# Designing a minibinder against a Nudix hydrolase domain

The target is a Nudix hydrolase domain-containing protein from Bacillales. Its binding site combines nonpolar residues (M1, F80, F82, I86, I90, F92) with charged ones (R3, E45, R47), spread over strands, loops and a helical stretch.

Target sequence: MIRKAVGAIIYQQDNYLLVYKSNINTTLGKQTISSAWDFVKGGVEARDADLESALLRELKEETGSTKYRIHKQFERLLSFEFEKSIQEKIGFEKQETTMFLVEFIGKISHLQPVDQEITRVRFVKKHTLVGTLSHDETKSYVSDLWSEL

Starting binder, 92 residues: NEDEKLKKRIQNLPFPNKLFSDEDIEGLVEKLMNGEKLSKKEREKLEKKLEKVIDKIDKIYAKFDKFMAGELNEEEEKEFFKELKEAMKLKQ

This is the structural model for those sequences.
């Protein structure tokens, strides 16, 4: 089994939207205390009509806005493989994230009072994007797609 | 085409829909997959059951996402593994 997810590389002009996430895993006696800058991502739900519908739902949930334009679906998936011991317990091998290029077409001020970088969201310049992202897999993914951004 | 939309929703379910079925519902699913026409009553019955199945799956997926984020305690995790195994019809 594969856990399907969607994610968005969101931009407005030359600025890219990142969200701050806590990654605490206590499930196997492991604890990772990493607060992480990442793209908007979320699991596909059985009630989602398609991947774009799932993405728009996640964008609204994470940012409070519906002012987005989906430009394309990237061909390359962003994958996270579970450890074997976890795979045996849950029956899932990995999470596969379908990534999209998304333009924010709303007002940044609508996000800033509630979703500003101090609490939930941050826009960063394109050239600082890879350096700001927390996870090596995501850094590599963006680096591979650089010419498409 | 209402029957094609319903067929597509069932085909896209992440889990075997068999675990939420009874013989009548399984018969309707088979009828639909074979291209047989459903009556209005048959379609409504299947749609109602499908909504219940989707609700169950999405509750499990909500727990899956919490598991990924490390937000489940040991008791919740054990219950989640049990629920997921049952939903996937994993043996023993």

All structures and binding outcomes here are computed, not measured. Each candidate carries several swaps in the binder and is compared with the reference, the best design so far.

## Candidate 1

We swap D to E at position 58, F to Y at 64, E to D at 77 and L to I at 90. Benchmarked against the reference, this variant ranks far lower for predicted binding.

In the reference, helix 4 uses D58 to form a salt bridge with target R47 and hydrogen bonds to the backbone of target A46 and R47. Binder F64 rests on target R3, F82 and F92. A longer acid or an added hydroxyl could disturb these fits, but no reliable pose emerges to show how.

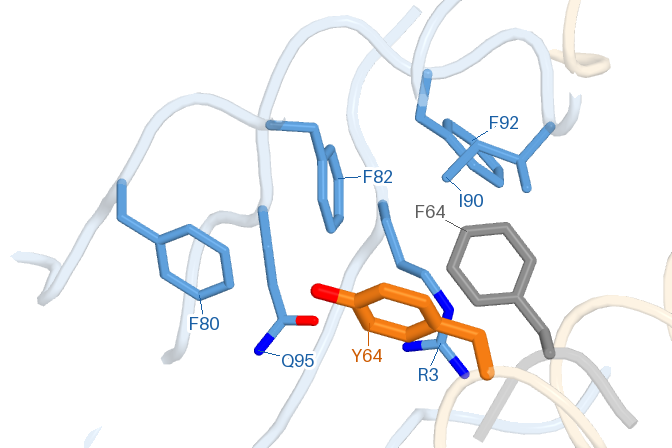
F to Y at position 64 near target R3, F82 and F92, with the old side chain gray, the new one orange and target residues blue. Throughout, dashed lines are the polar contacts of just the one model drawn; the text goes by what most predictions agree on, which may be fewer bonds.

## Candidate 2

Following K to E at position 45, V to A at 53, E to A at 79 and M to R at 88, predicted binding is about unaltered.

The first three positions make no lasting target contact. On helix 5, M88 lies against target M1 and F92, whereas R88 meets target G91 and hydrogen-bonds to the backbone of target I90. That bond may offset the lost packing.

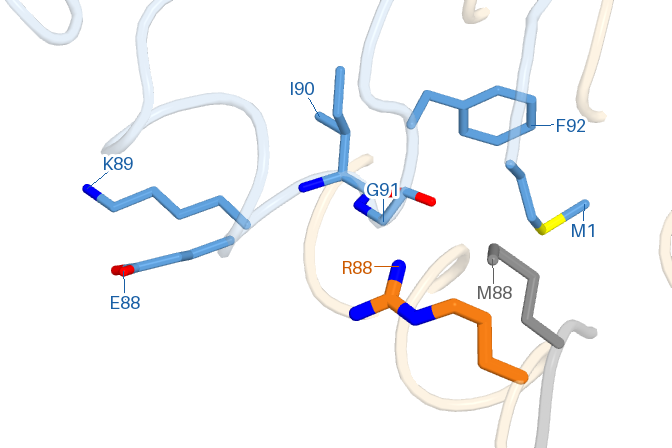
M to R at position 88, with target M1, I90, G91 and F92.

## Candidate 3

Introduce E to D at position 51, D to Q at 58 and D to E at 65, and you get a steep decline in predicted binding.

All three original acids sit on helix 4 and form salt bridges, E51 and D58 with target R47, and D65 with target R3. The variant cannot be placed with confidence. Changing two acids' reach while neutralizing the third plausibly disrupts this pairing.

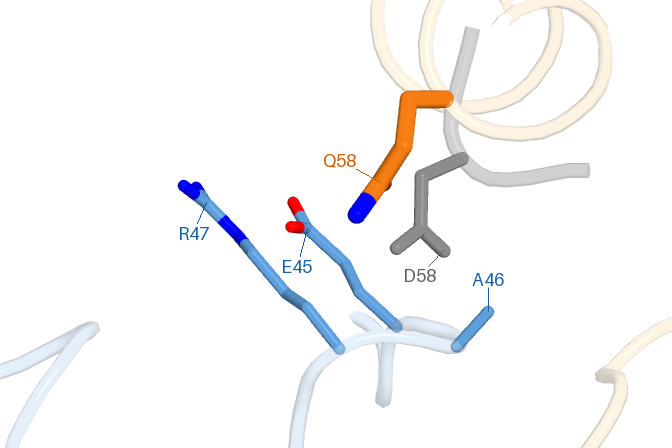
D to Q at position 58, with target E45, A46 and R47.

## Candidate 4

Now take E to K at position 51, I to L at 54, D to E at 55 and F to W at 64. This binder is predicted to bind far more weakly than the reference.

Binder positions 51, 55 and 58 all lose their salt bridges to target R47, and binder D65 loses its bridge to target R3. W64 keeps the old packing and adds a hydrogen bond to target Q95, which apparently cannot compensate.

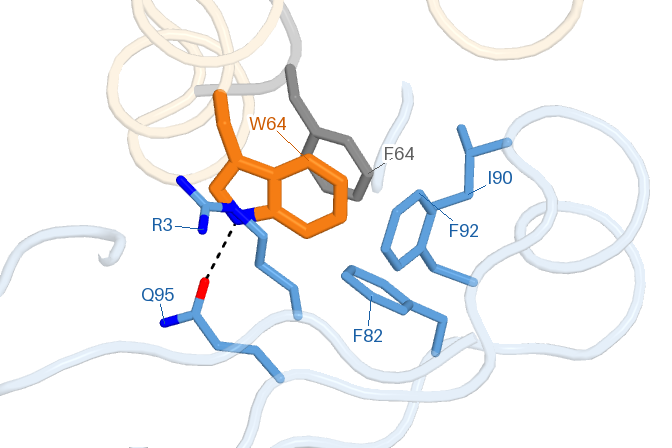
F to W at position 64, with target R3, F82, F92 and Q95.

## Candidate 5

Swapped into the reference, F to Y at position 15, I to M at 54, G to I at 70 and E to R at 71 severely impair predicted binding.

Originally, the binder's loop residue F15 contacts target M1 and F92, I54 contacts target A46 and R47, and loop positions 70 and 71 only graze the target. Without a dependable pose, the cause stays open.

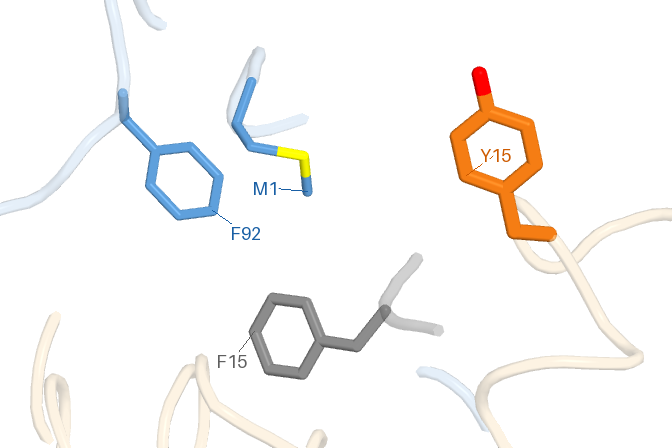
F to Y at position 15, overlaid on the earlier design's pose, with target M1 and F92.

## Candidate 6

If we swap Y to W at position 61, G to Y at 70 and M to L at 88, binding is predicted to be poorer.

On helix 4, Y61 leans on target R3, while the larger W61 also reaches target G43, V44, E45 and F92. Binder Y70 gains target N23 and H135. However, binder L88 gives up target F92, and binder F67 leaves target I90. Extra contacts need not mean a better fit.

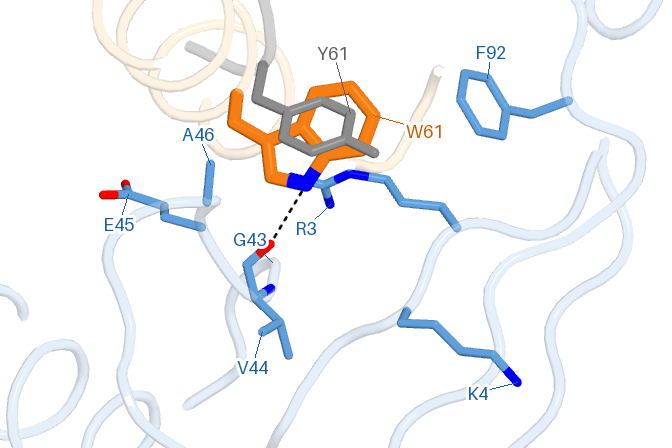
Y to W at position 61, with target R3, G43, V44, E45 and F92.

## Candidate 7

Against the reference, the variant with E to Q at position 51, Y to R at 61, F to M at 64 and E to I at 77 ranks far lower for predicted binding.

No trustworthy pose is found. The swaps remove two aromatic rings that lie against target R3 and put a positive charge near it, so lost packing and repulsion are both plausible.

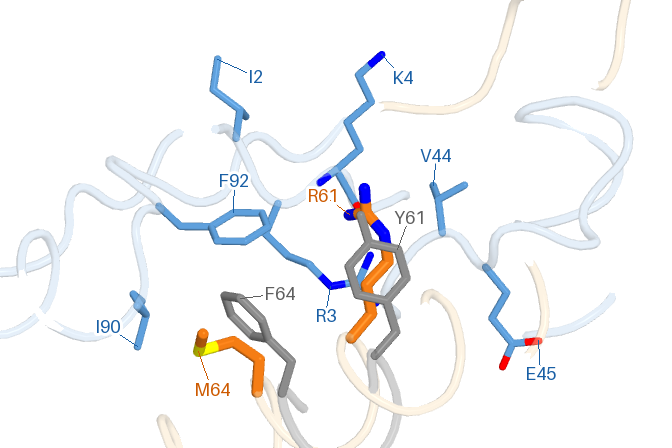
F to M at position 64 and Y to R at 61, overlaid on the earlier design's pose, with target R3, E45 and F92.

## Candidate 8

After F to Y at position 15, Y to W at 61 and L to F at 90, predicted binding is greatly reduced.

Binder Y15 keeps its partners, W61 adds target F92, and F90 makes no stable contact. Meanwhile, binder F64 loses target R3 and F92, and F67 loses target I90. Both candidates with W61 do worse, hinting that its bulk disturbs neighboring packing, though neither isolates it.

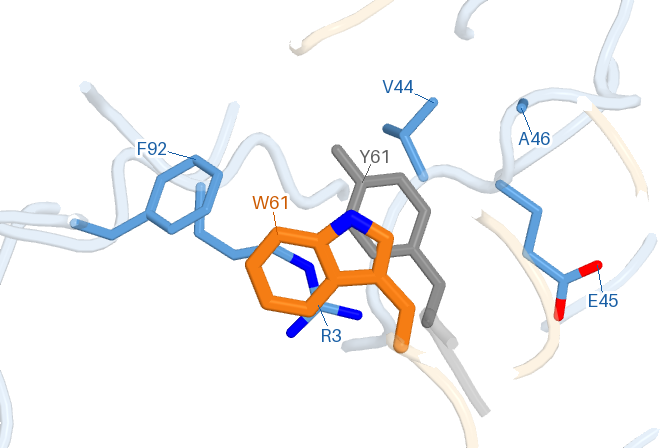
Y to W at position 61, with target R3, E45 and F92.

## Candidate 9

Introduce Y to H at position 61, F to E at 67, M to V at 68 and E to P at 77, and predicted binding declines sharply.

In the reference, helix 4 sets F67 against target I86 and I90, and M68 against target F80 and F82. A charge suits that greasy surface poorly, valine is short, and proline may distort helix 5. These remain inferences, as the pose is uncertain.

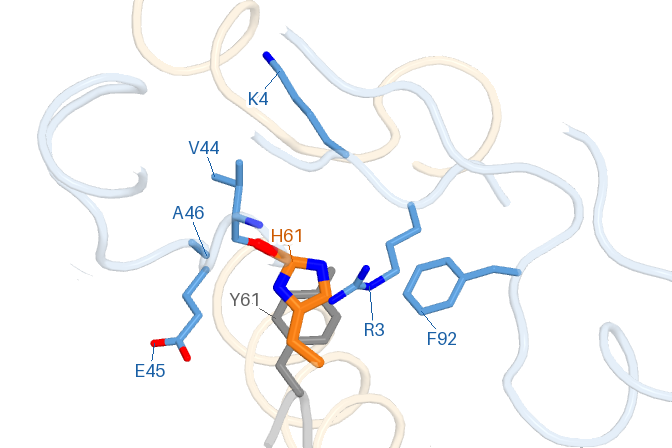
Y to H at position 61, with target R3, E45 and F92.

## Candidate 10

Consider P to D at position 14, D to N at 55, G to N at 70 and E to I at 77. This binder is expected to bind about as strongly as the reference.

Binder N55 replaces a salt bridge to target R47 with a hydrogen bond. Binder I77 loses the bond to target T27, while D14 and N70 settle against target M1 and N25, respectively. Neither lost interaction seems essential here.

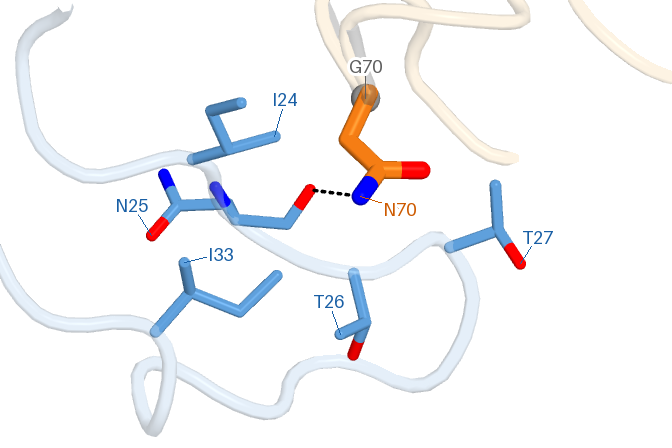
G to N at position 70, with target I24, N25 and T26.

## Candidate 11

Made together, P to Y at position 14, D to K at 55, A to S at 69 and F to L at 81 impair predicted binding.

The pose shifts. Binder positions 55 and 58 lose their salt bridges to target R47, perhaps because lysine repels it. On helix 5, L81 merely brushes target K89 and I90, where phenylalanine lies snugly.

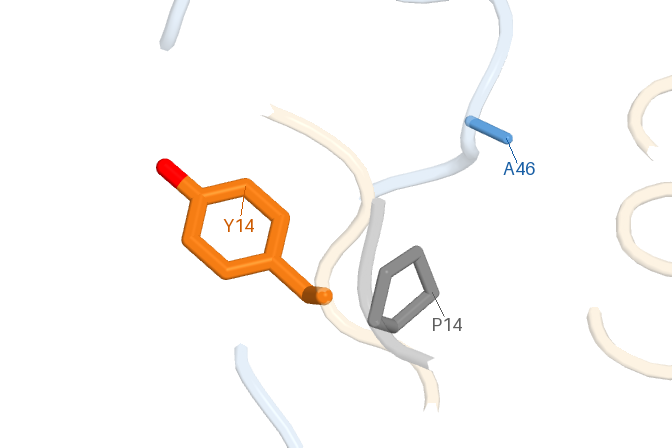
P to Y at position 14, with target A46.

## Candidate 12

With K to F at position 18, F to L at 20 and F to Y at 81, binding is predicted to be better.

Positions 18 and 20, on helix 2, make no persistent target contact. Binder Y81 keeps a ring against target K89 and I90, and binder L84 loses target F92. The contacts do not explain the gain. All three swaps carry forward into the new reference.

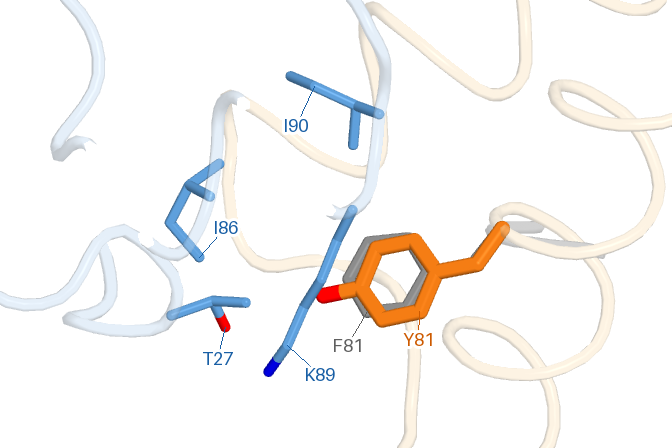
F to Y at position 81, with target I86, K89 and I90.

## Candidate 13

Benchmarked against this reference, F to I at position 64, F to Y at 67, Y to F at 81 and M to Q at 88 rank far lower for predicted binding.

Binder I64 keeps only target F92, losing R3, F82 and I90. Binder Y67 loses target I86, F81 loses target I90, and Q88 scarcely reaches the surface. Thinner coverage of the nonpolar patch probably explains the drop.

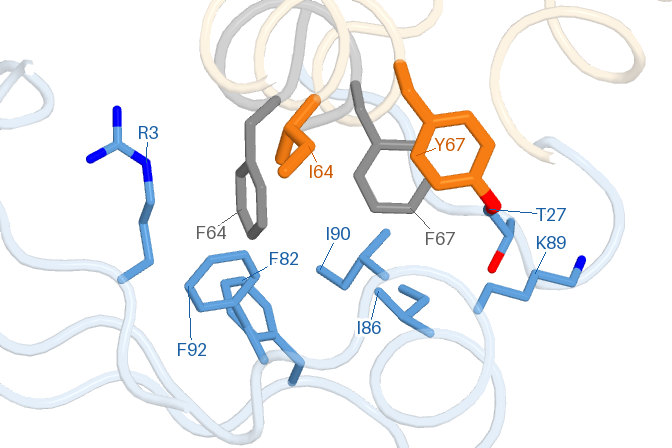
F to Y at position 67 and F to I at 64, with target R3, F82, I86, I90 and F92.

## Candidate 14

Following P to K at position 16, N to G at 17, L to I at 84 and L to K at 90, predicted binding is enhanced.

Only position 84, on helix 5, holds steady contact. Leucine touches target I90, while the differently branched isoleucine also reaches target F92. Binder M68 gains a backbone-to-backbone hydrogen bond with target I24. Either may help, though no swap is isolated. All four carry forward.

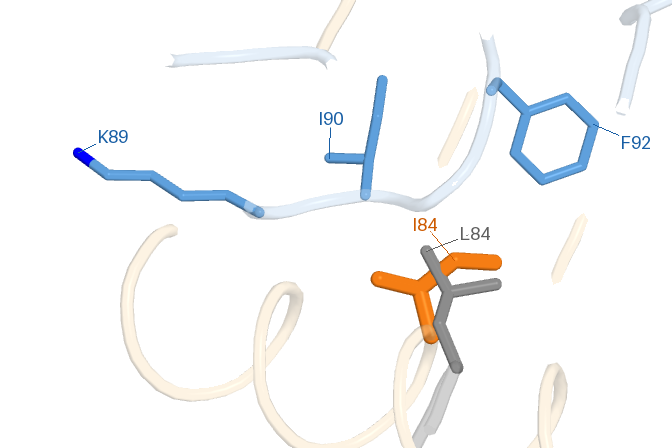
L to I at position 84, with target K89, I90 and F92.

## Candidate 15

Introduce M to V at position 68, A to I at 69 and G to A at 70, and the prediction is a large decline in binding.

Reference M68 reaches target F80, F82 and Q95, while its two neighbors only skim the target. Valine may fall short, and β-branched residues could strain the end of helix 4, but there is no credible pose to check.

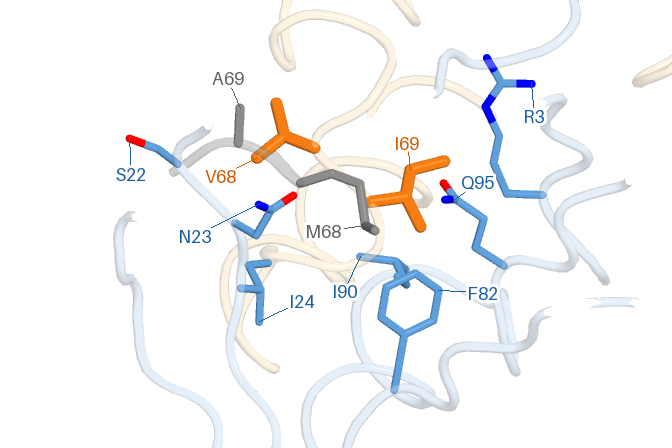
M to V at position 68 and A to I at 69, overlaid on the earlier design's pose, with target N23, I24, F82 and Q95.

## The final design

Candidate 14, which includes the swaps of candidate 12, is the overall best. Its modelled interface is confident, and its predicted binding is far better than that of the start.

Final sequence: NEDEKLKKRIQNLPFKGFLLSDEDIEGLVEKLMNGEKLSKKEREKLEKKLEKVIDKIDKIYAKFDKFMAGELNEEEEKEFYKEIKEAMKKKQ

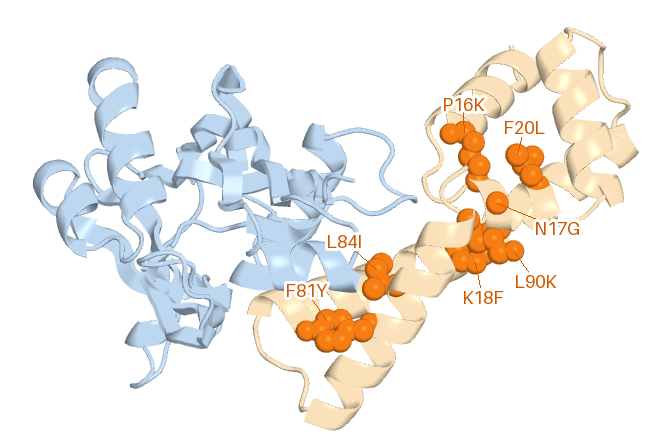
The final complex, with the target pale blue, the binder pale orange and side chains that differ from the start as orange spheres.

## What this target wants

The predictions favor broad hydrophobic coverage of target M1, F80, F82, I86, I90 and F92. The binder supplies this with phenylalanine at 15, 64 and 67, methionine at 68, an aromatic ring at 81 and isoleucine at 84. Methionine at 88 contributes, though arginine appears tolerated.

They also favor acids facing the target's arginines. Binder D55 and D58 pair with target R47, beside I54 and I57 on target A46, while binder D65 and Y61 meet target R3. Asparagine appears acceptable at 55.

Because swaps come in groups, the warnings are tentative. The predictions disfavor positive charges at binder positions 51, 55 and 61, tryptophan at 61, replacing D58 or F64, and shrinking the side chains at 68 or 81.